# Tuning a minibinder against a bacterial cupin domain

The target is a bacterial protein containing a cupin type-2 domain, a fold built mainly from β-strands. The site spans several of those strands, the neighboring loops and one side of a helix. All structures and effects described here are computed, and none has been confirmed by experiment.

Target sequence: MTLKDITEEEARNRLQERGHSNILKYTLPANQTKESHSHPHDADVIVITGNIKIVTTTQEYNLGPGDEFQLDGGTIHSEEVGDKGVVLLAAKPTDTADQK

Starting binder, 92 residues: PPLPRGRRRFTLDELREYLRERIPPELQREYERIQQHGMNFDEFLDMVAEFMPPGGNNPDGTYTEAEAEQALRAAEENIRDLREQQRRRRQQ

A model of the two together, with the target as the first chain:
Amino acid sequence: MTLKDITEEEARNRLQERGHSNILKYTLPANQTKESHSHPHDADVIVITGNIKIVTTTQEYNLGPGDEFQLDGGTIHSEEVGDKGVVLLAAKPTDTADQK
Amino acid sequence: PPLPRGRRRFTLDELREYLRERIPPELQREYERIQQHGMNFDEFLDMVAEFMPPGGNNPDGTYTEAEAEQALRAAEENIRDLREQQRRRRQQ
């Protein structure tokens, strides 16, 4: 098994340095899929273990440990969790709610 | 083929209520003690539900019972992670 060089603590610190205070960890089961959907807010994601594929209308992103993904609010995408599941951190950057 | 156990469907509001009823009061109090300056407990539950993918009936965005259980586990896991983060800070 090839380890990427990011730990959960390092990933959380990186998101905190970007100003995120609302960080959740998700452990998603192997082969889980989510049909095309969107969120009205941005999402900032770092994968810790496993793999997840994210497909937008223009690109396909295959994310493994240490990979980062930033999704603008309103972007239509689908998700496919890899055969070994995925553990990732997700932040909801609601700067207006946090600061104002 | 098995019938889905989650014949009952949950809206987002119902999922939030399901989580509130099922999360032990001790964990809620612990969350509130740790997160005095962050998201309140209701906002935390909203965030857990918003990032949990709805399955099954995608047109109406409702959740199955299995997905509600998955969201409950995610909420509890995140509270335990907050405890671990606090424990590590106290040891530094």

Mutations are always in the binder, and each step is compared with the best design so far.

## Helix 3, helix 4 and the loop between them

Step 1 combines Pro53→Ala, Pro54→Gln, Gln85→Ile and Arg88→Tyr. Both prolines rest on target Lys34, while Gln85 lies against target Arg12 and Arg88 forms a salt bridge with target Glu9. The modeled complex suggests that these mutations greatly loosen binding. The variant has no reliable placement, so its contacts are unknown, though tyrosine cannot supply arginine's charge.

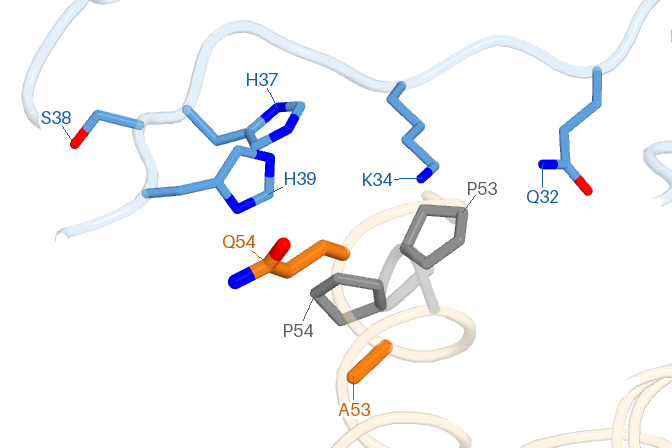
Pro53→Ala and Pro54→Gln near target Lys34 and His37, with old side chains gray, new ones orange and target residues blue. The close-ups each come from a single predicted structure, whose polar contacts are dashed; some don't hold up in repeat predictions, and the text doesn't count them.

Step 2 makes Val48→Asn, Glu50→Asn and Glu77→Gln. Val48 touches target Leu24, Glu50 pairs with target Lys92, and Glu77 pairs with target Lys25 while hydrogen-bonding to Thr27. This set is expected to weaken the complex severely. The binding geometry is uncertain, but putting an amide against leucine while neutralizing two acids could be costly.

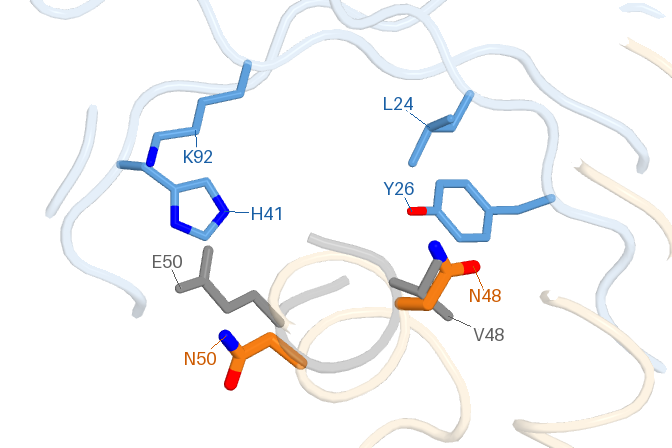
Val48→Asn and Glu50→Asn beside target Leu24, Tyr26 and Lys92.

Step 3 tries Met39→Ile, Glu50→Lys, Pro54→Lys and Gln85→His, replacing residues that meet target Asn22, Lys92, Lys34 and Arg12, respectively. When they are applied, predicted binding weakens sharply. No dependable pose emerges. Repulsion is plausible, since both new lysines replace neighbors of target lysines.

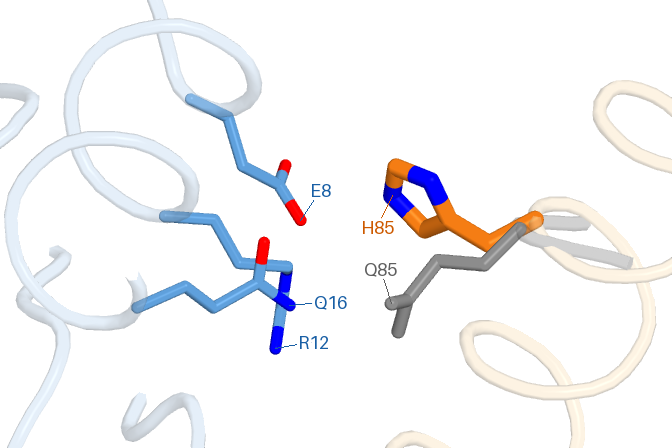
Gln85→His near target Glu8 and Arg12, with the variant overlaid on the earlier pose.

Step 4 brings Phe51→Leu, Gln70→His and Asn78→Leu. Phe51 sits against target Tyr26 and Ala90, and Gln70 grazes the target around Pro29. Asn78 touches target Leu24 and hydrogen-bonds to the Lys25 backbone. Introducing these mutations lowers predicted affinity a great deal, and the fit is unresolved. Leucine offers neither an aromatic face nor a hydrogen-bonding side chain, so either leucine could be responsible.

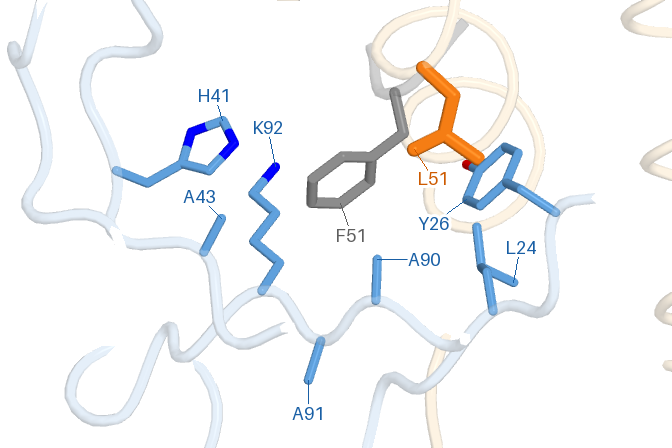
Phe51→Leu near target Tyr26 and Ala90, with the variant overlaid on the earlier pose.

## The proline loop and the charged contacts

Step 5 combines Pro53→Val, Asn58→Ile and Glu77→Ala. Pro53 leans on target Lys34, Asn58 brushes target Glu35, and Glu77 engages target Lys25 and Thr27. The model suggests looser binding. Without a trustworthy pose, the cause could lie in either the loop or the helix.

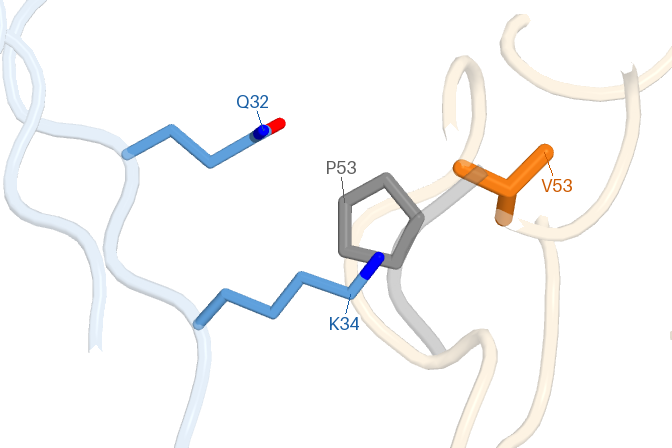
Pro53→Val beside target Gln32 and Lys34.

Step 6 makes Phe44→Ile, Pro53→Gln and Asp81→Glu. Phe44 covers target Leu24 and Pro53 meets target Lys34. Asp81 forms a salt bridge with target Lys25, close to the like charge of target Glu8. These mutations are expected to weaken the complex. The placement is doubtful, although a longer acid at 81 might reach less comfortably between those opposing charges.

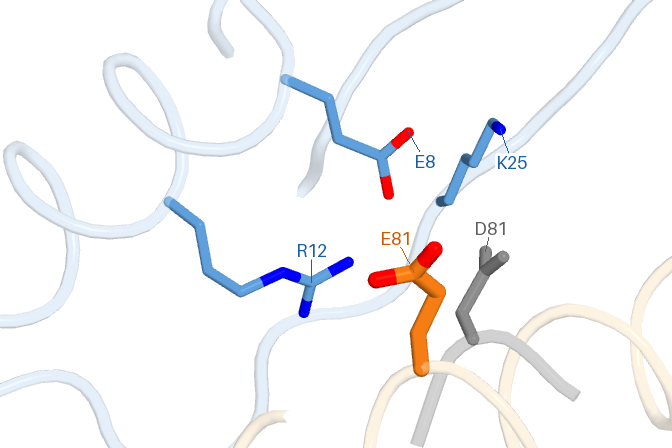
Asp81→Glu among target Glu8, Arg12 and Lys25.

Step 7 tries Pro53→Gly, Glu65→Leu and Glu77→Asp. Pro53 contacts target Lys34, Glu65 has no steady partner, and Glu77 reaches target Lys25 and Thr27. With these applied, binding should weaken greatly. The variant cannot be positioned with confidence, and contacts do not identify a cause.

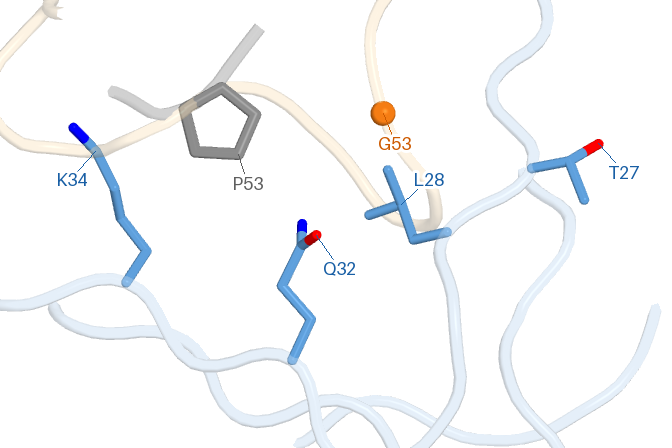
Pro53→Gly near target Gln32 and Lys34, with the variant overlaid on the earlier pose.

Step 8 brings Met47→Ile, Glu50→Pro and Glu77→Asn. Met47 lies across target Asn22, Leu24 and Lys92, with a backbone hydrogen bond to Tyr26. The glutamates pair with target Lys92 and Lys25. Introducing the set reduces predicted affinity and leaves the pose unsettled. Proline lacks a backbone NH and may distort helix 3, in addition to removing a charge.

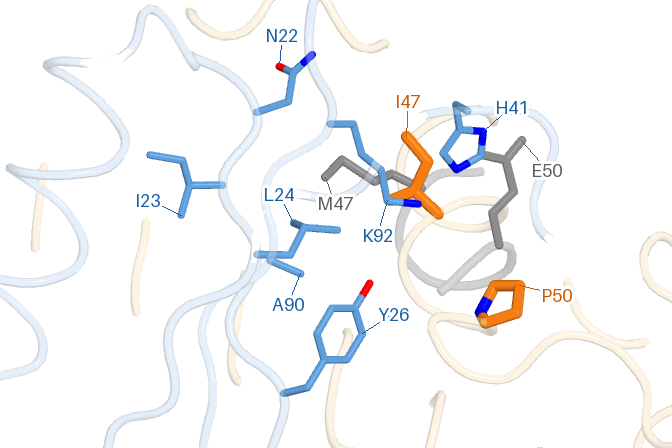
Met47→Ile and Glu50→Pro near target Leu24, Tyr26 and Lys92.

Step 9 combines Val48→Gln, Glu50→Ile, Glu77→Gln and Asn78→Gly. Val48 and Asn78 both touch target Leu24, Asn78 also bonds to the target's Lys25 backbone, and the acids pair with target Lys92 and Lys25. The modeled result is much looser binding, with no credible placement. Packing, charge and hydrogen bonding all change together, and glycine may also destabilize helix 4.

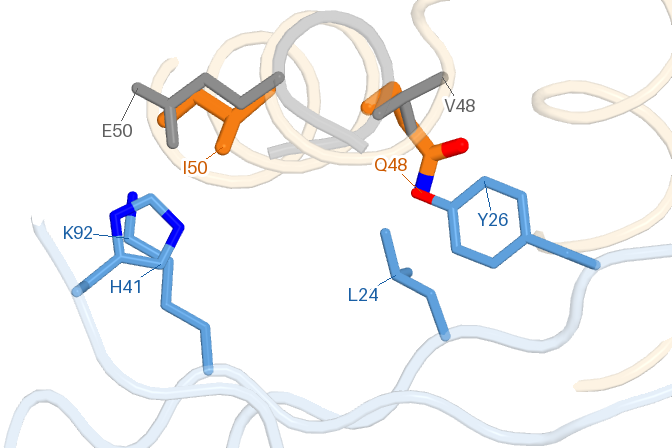
Val48→Gln and Glu50→Ile near target Leu24 and Lys92, with the variant overlaid on the earlier pose.

Step 10 makes Glu50→Tyr, Asp81→Gly and Gln85→Asn, whose original side chains meet target Lys92, Lys25 and Arg12, respectively. Expect a weaker complex from this combination. The new contacts cannot be trusted, but neither tyrosine nor glycine can maintain a salt bridge, which is a possible explanation.

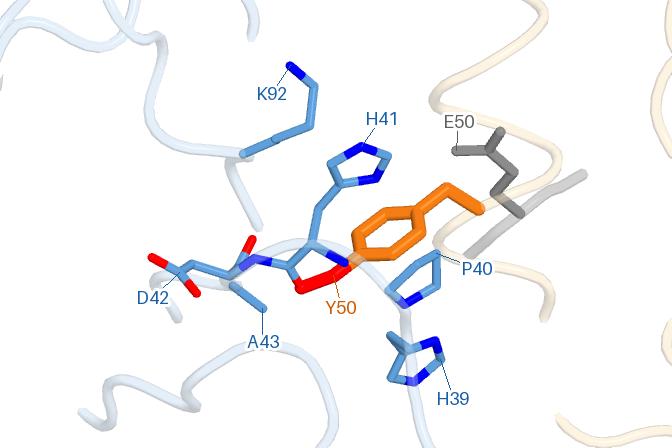
Glu50→Tyr near target His39, His41 and Lys92.

Step 11 tries Phe44→Gln, Pro54→Lys and Gln85→Arg, at positions facing target Leu24, Lys34 and Arg12, respectively. When these go in, predicted binding falls steeply and the orientation is unclear. Placing a polar group by leucine and positive charges by basic residues probably suits this surface poorly. The starting binder remains the best design so far.

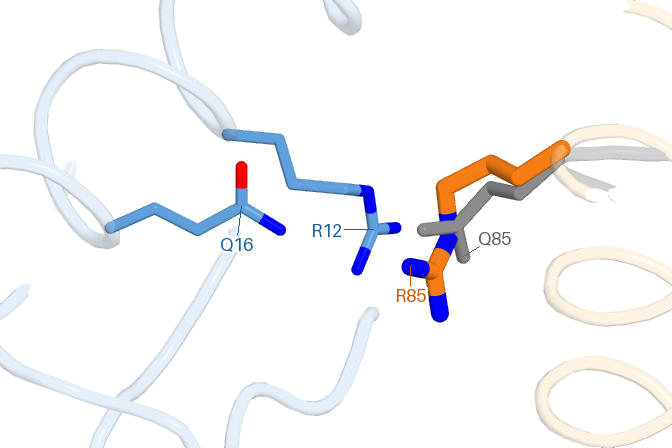
Gln85→Arg near target Arg12 and Gln16, with the variant overlaid on the earlier pose.

## Around target Tyr26

Step 12 brings Gly38→Ala, Pro53→Gly and Ala74→Ile. Only Pro53 has a steady contact beforehand, with target Lys34. Introducing these mutations increases predicted affinity, and all are carried forward.

Ile74 now nestles against target Tyr26, Ala38 brushes target Asn22, and Gly53 skims target Lys34, His37 and Ser38. Binder Met52 gains a backbone hydrogen bond to target Lys34. Isoleucine plausibly fills space beside the aromatic ring that alanine cannot reach, while glycine may let the loop settle differently. Pro53→Gly also appears in step 7, so it is no guarantee of improvement, and no single mutation can take the credit.

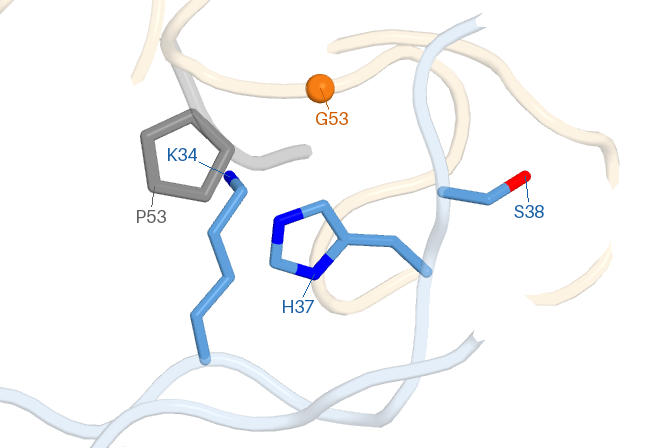
Pro53→Gly near target Lys34, His37 and Ser38, with the old binder overlaid on the new pose.

Step 13 combines Phe51→Val, Pro54→Lys and Gln70→Ser. Phe51 is now surrounded by target Tyr26, His41, Ala43, Ala90, Ala91 and Lys92. Pro54 lightly touches target His37 and Ser38, and Gln70 hydrogen-bonds to target Gln32. The model points to far looser binding and gives no reliable pose. Valine is probably too small for the phenylalanine's pocket, though lysine at 54 has also appeared only in much weaker variants.

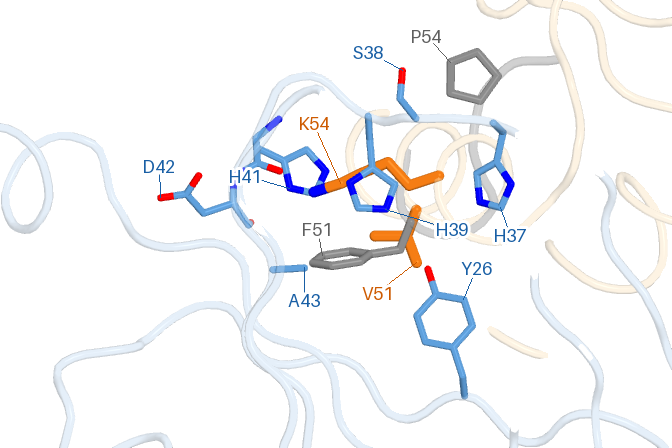
Phe51→Val and Pro54→Lys near target Tyr26, His37 and His41, with the variant overlaid on the earlier pose.

Step 14 makes Met39→Leu, Val48→Met, Gly56→Ala and Ile74→Leu. Met39 meets target Asn22, and Val48 touches target Leu24 with a backbone hydrogen bond to Tyr26. Gly56 skims target Lys34 to Ser36, and Ile74 rests on target Tyr26. The complex is expected to weaken.

Leu39 keeps its partner, Met48 contacts target Leu24 and Tyr26, and Leu74 reaches target Tyr26 and Thr27. Ala56 even forms a backbone hydrogen bond with target Ser36. However, the hydrogen bond at 48 disappears and binder Met47 leaves target Asn22. The longer side chain at 48 may be displacing helix 3, but the contacts are too mixed to settle it.

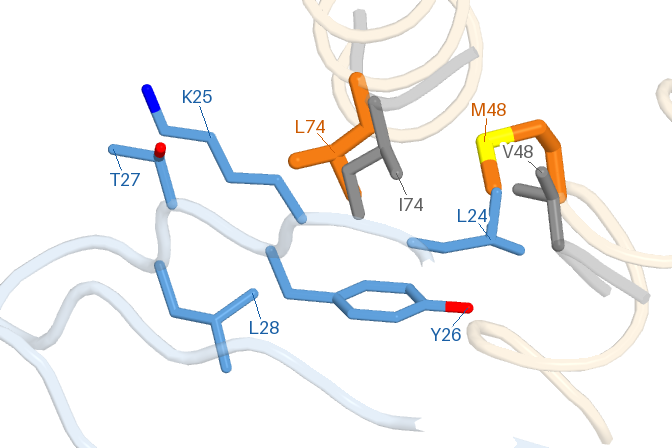
Val48→Met and Ile74→Leu along target Leu24 to Leu28.

## The rim of the interface

Step 15 tries Pro1→Gly, Leu12→Phe, Phe44→Met and Glu77→Asp. The first two residues have no steady target contact. Phe44 covers target Leu24, while Glu77 lies against target Lys25, pairs with its charge and hydrogen-bonds to Thr27. With these applied, binding should strengthen, making this the best design so far.

Gly1 and Phe12 stay clear of the target. Met44 still touches target Leu24, and binder Met39 joins it there, perhaps because flexible methionine leaves more room than a ring. Asp77 has no lasting contact, and binder Phe51 loses touch with target Lys92. The contacts only partly explain the gain, but they show that the salt bridge at 77 is dispensable in this background.

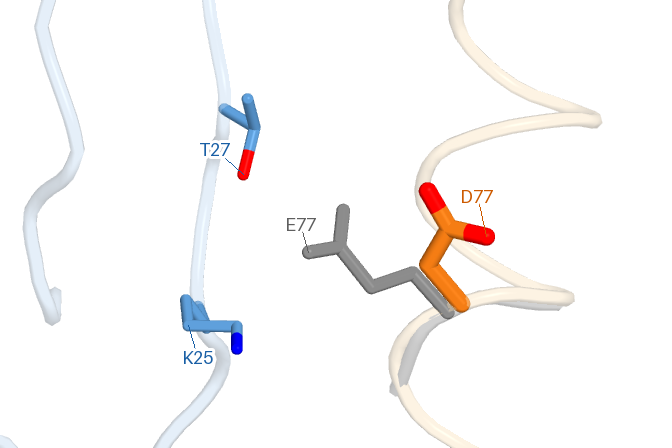
Glu77→Asp opposite target Lys25 and Thr27.

Step 16 brings His37→Asn, Glu67→Asp, Gln70→Thr and Gln86→Glu. His37 and Gln86 have no regular partners, Glu67 forms a salt bridge with target Lys34, and Gln70 hydrogen-bonds to target Gln32. Introducing the set raises predicted affinity, and it is kept.

The new side chains do little directly. Asn37 grazes target Ser21, Asp67 grazes target Gln32, Thr70 skims target Thr27 to Pro29, and Glu86 makes no steady contact. Elsewhere, binder Met47 reaches target Ala90 and gains a backbone hydrogen bond to Tyr26, while binder Glu50 bonds to the target's His41 backbone. Shorter side chains at the rim may allow helix 3 to seat better.

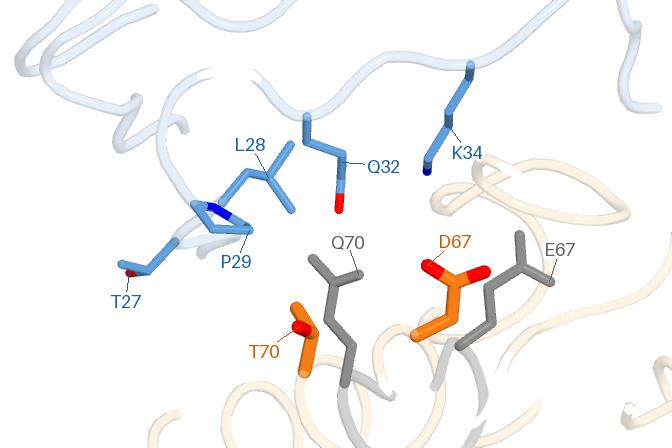
Glu67→Asp and Gln70→Thr near target Thr27, Gln32 and Lys34.

## Helix 3 against the strands and histidine loop

Step 17 combines Val48→Ile, Glu50→Met and Met52→Phe. Val48 lightly touches target Leu24 and Tyr26. Glu50 lies along target His39, Pro40 and His41, hydrogen-bonding to both the backbone and side chain of His41. Met52 has its backbone hydrogen bond to target Lys34. The modeled complex suggests looser binding.

Ile48 presses on target Leu24, but binder Met47 loses its contacts with target Asn22 and Leu24 and its bond to Tyr26. Met50 stays against target Pro40 and His41 without hydrogen bonds, and Phe52 merely brushes target Leu28, Gln32 and Lys34. The added hydrophobic bulk seems a poor exchange for well-aimed polar contacts.

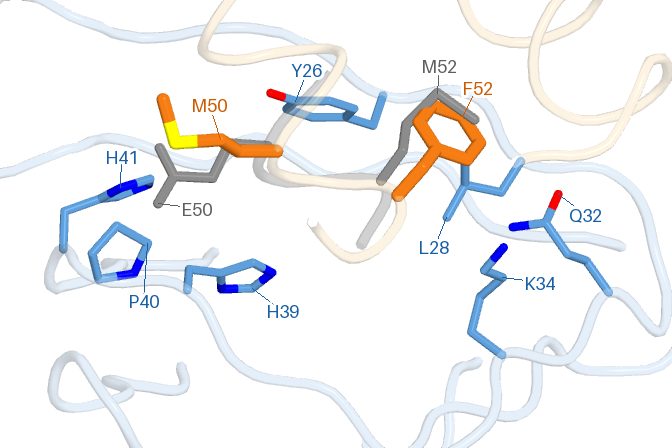
Glu50→Met and Met52→Phe near target Lys34, Pro40 and His41.

Step 18 makes Ala38→Asp, Met47→Gln, Phe51→Val and Pro59→Glu. Ala38 rests on target Ser21, and Pro59 has no steady partner. Met47 spans target Asn22, Leu24 and Ala90 to Lys92, and bonds to Tyr26 through the backbone. Phe51 fills the pocket lined by target Tyr26, His39, His41, Ala43, Ala90 and Lys92. These mutations are expected to weaken the complex.

Gln47 retains only target Leu24 and Lys92, and Val51 only target Tyr26. Asp38 hardly reaches target Ser21, and Glu59 remains out of contact. Binder Glu50 trades its bond to the target's His41 backbone for a backbone hydrogen bond with His39, while binder Met39 loses one to target Asn22. Poorer filling of the central patch is the likeliest cause.

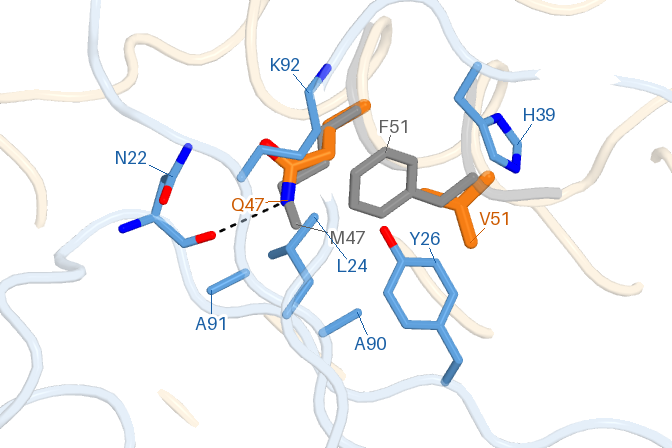
Met47→Gln and Phe51→Val near target Leu24, Tyr26 and Ala90.

## What this target wants

The best design overall is the one from step 16, carrying the mutations of steps 12, 15 and 16. It is predicted to bind far better than the starting binder, with a confidently modeled interface.

Final sequence: GPLPRGRRRFTFDELREYLRERIPPELQREYERIQQNAMNFDEMLDMVAEFMGPGGNNPDGTYTEADAETALRIAEDNIRDLREQERRRRQQ

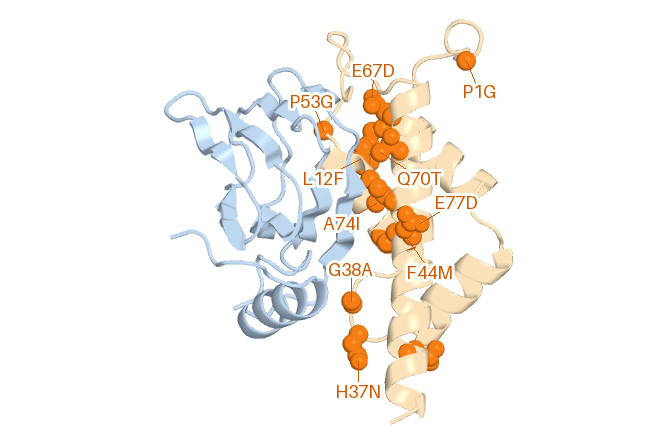
The final complex, with the target pale blue, the binder pale orange and side chains that differ from the start as orange spheres.

The predictions favor a hydrophobic center over target Leu24, Tyr26 and Ala90. In the binder, that means an aromatic Phe51, a long nonpolar Met47, flexible methionines at 39 and 44, and Ile74 against the tyrosine. Position 48 does best as a compact valine, since both larger and polar replacements appear only in weaker variants.

Around that center, they favor specific polar partners: binder Glu50 for target His41, Asn78 for the target's Lys25 backbone, and Asp81 for that lysine's charge. Backbone hydrogen bonds at binder Met39, Met47 and Met52 also hold the modeled interface, with Ala38 and Pro54 touching its edges. The best design has glycine at 53 and short side chains at 67, 70 and 77, giving up some rim salt bridges.

Because every mutation comes in a group, these preferences are inferences. The predictions argue against shrinking Phe51, replacing Glu50, putting polar residues on the hydrophobic patch, adding positive charge near the target's basic residues, and placing proline or glycine in the contact helices.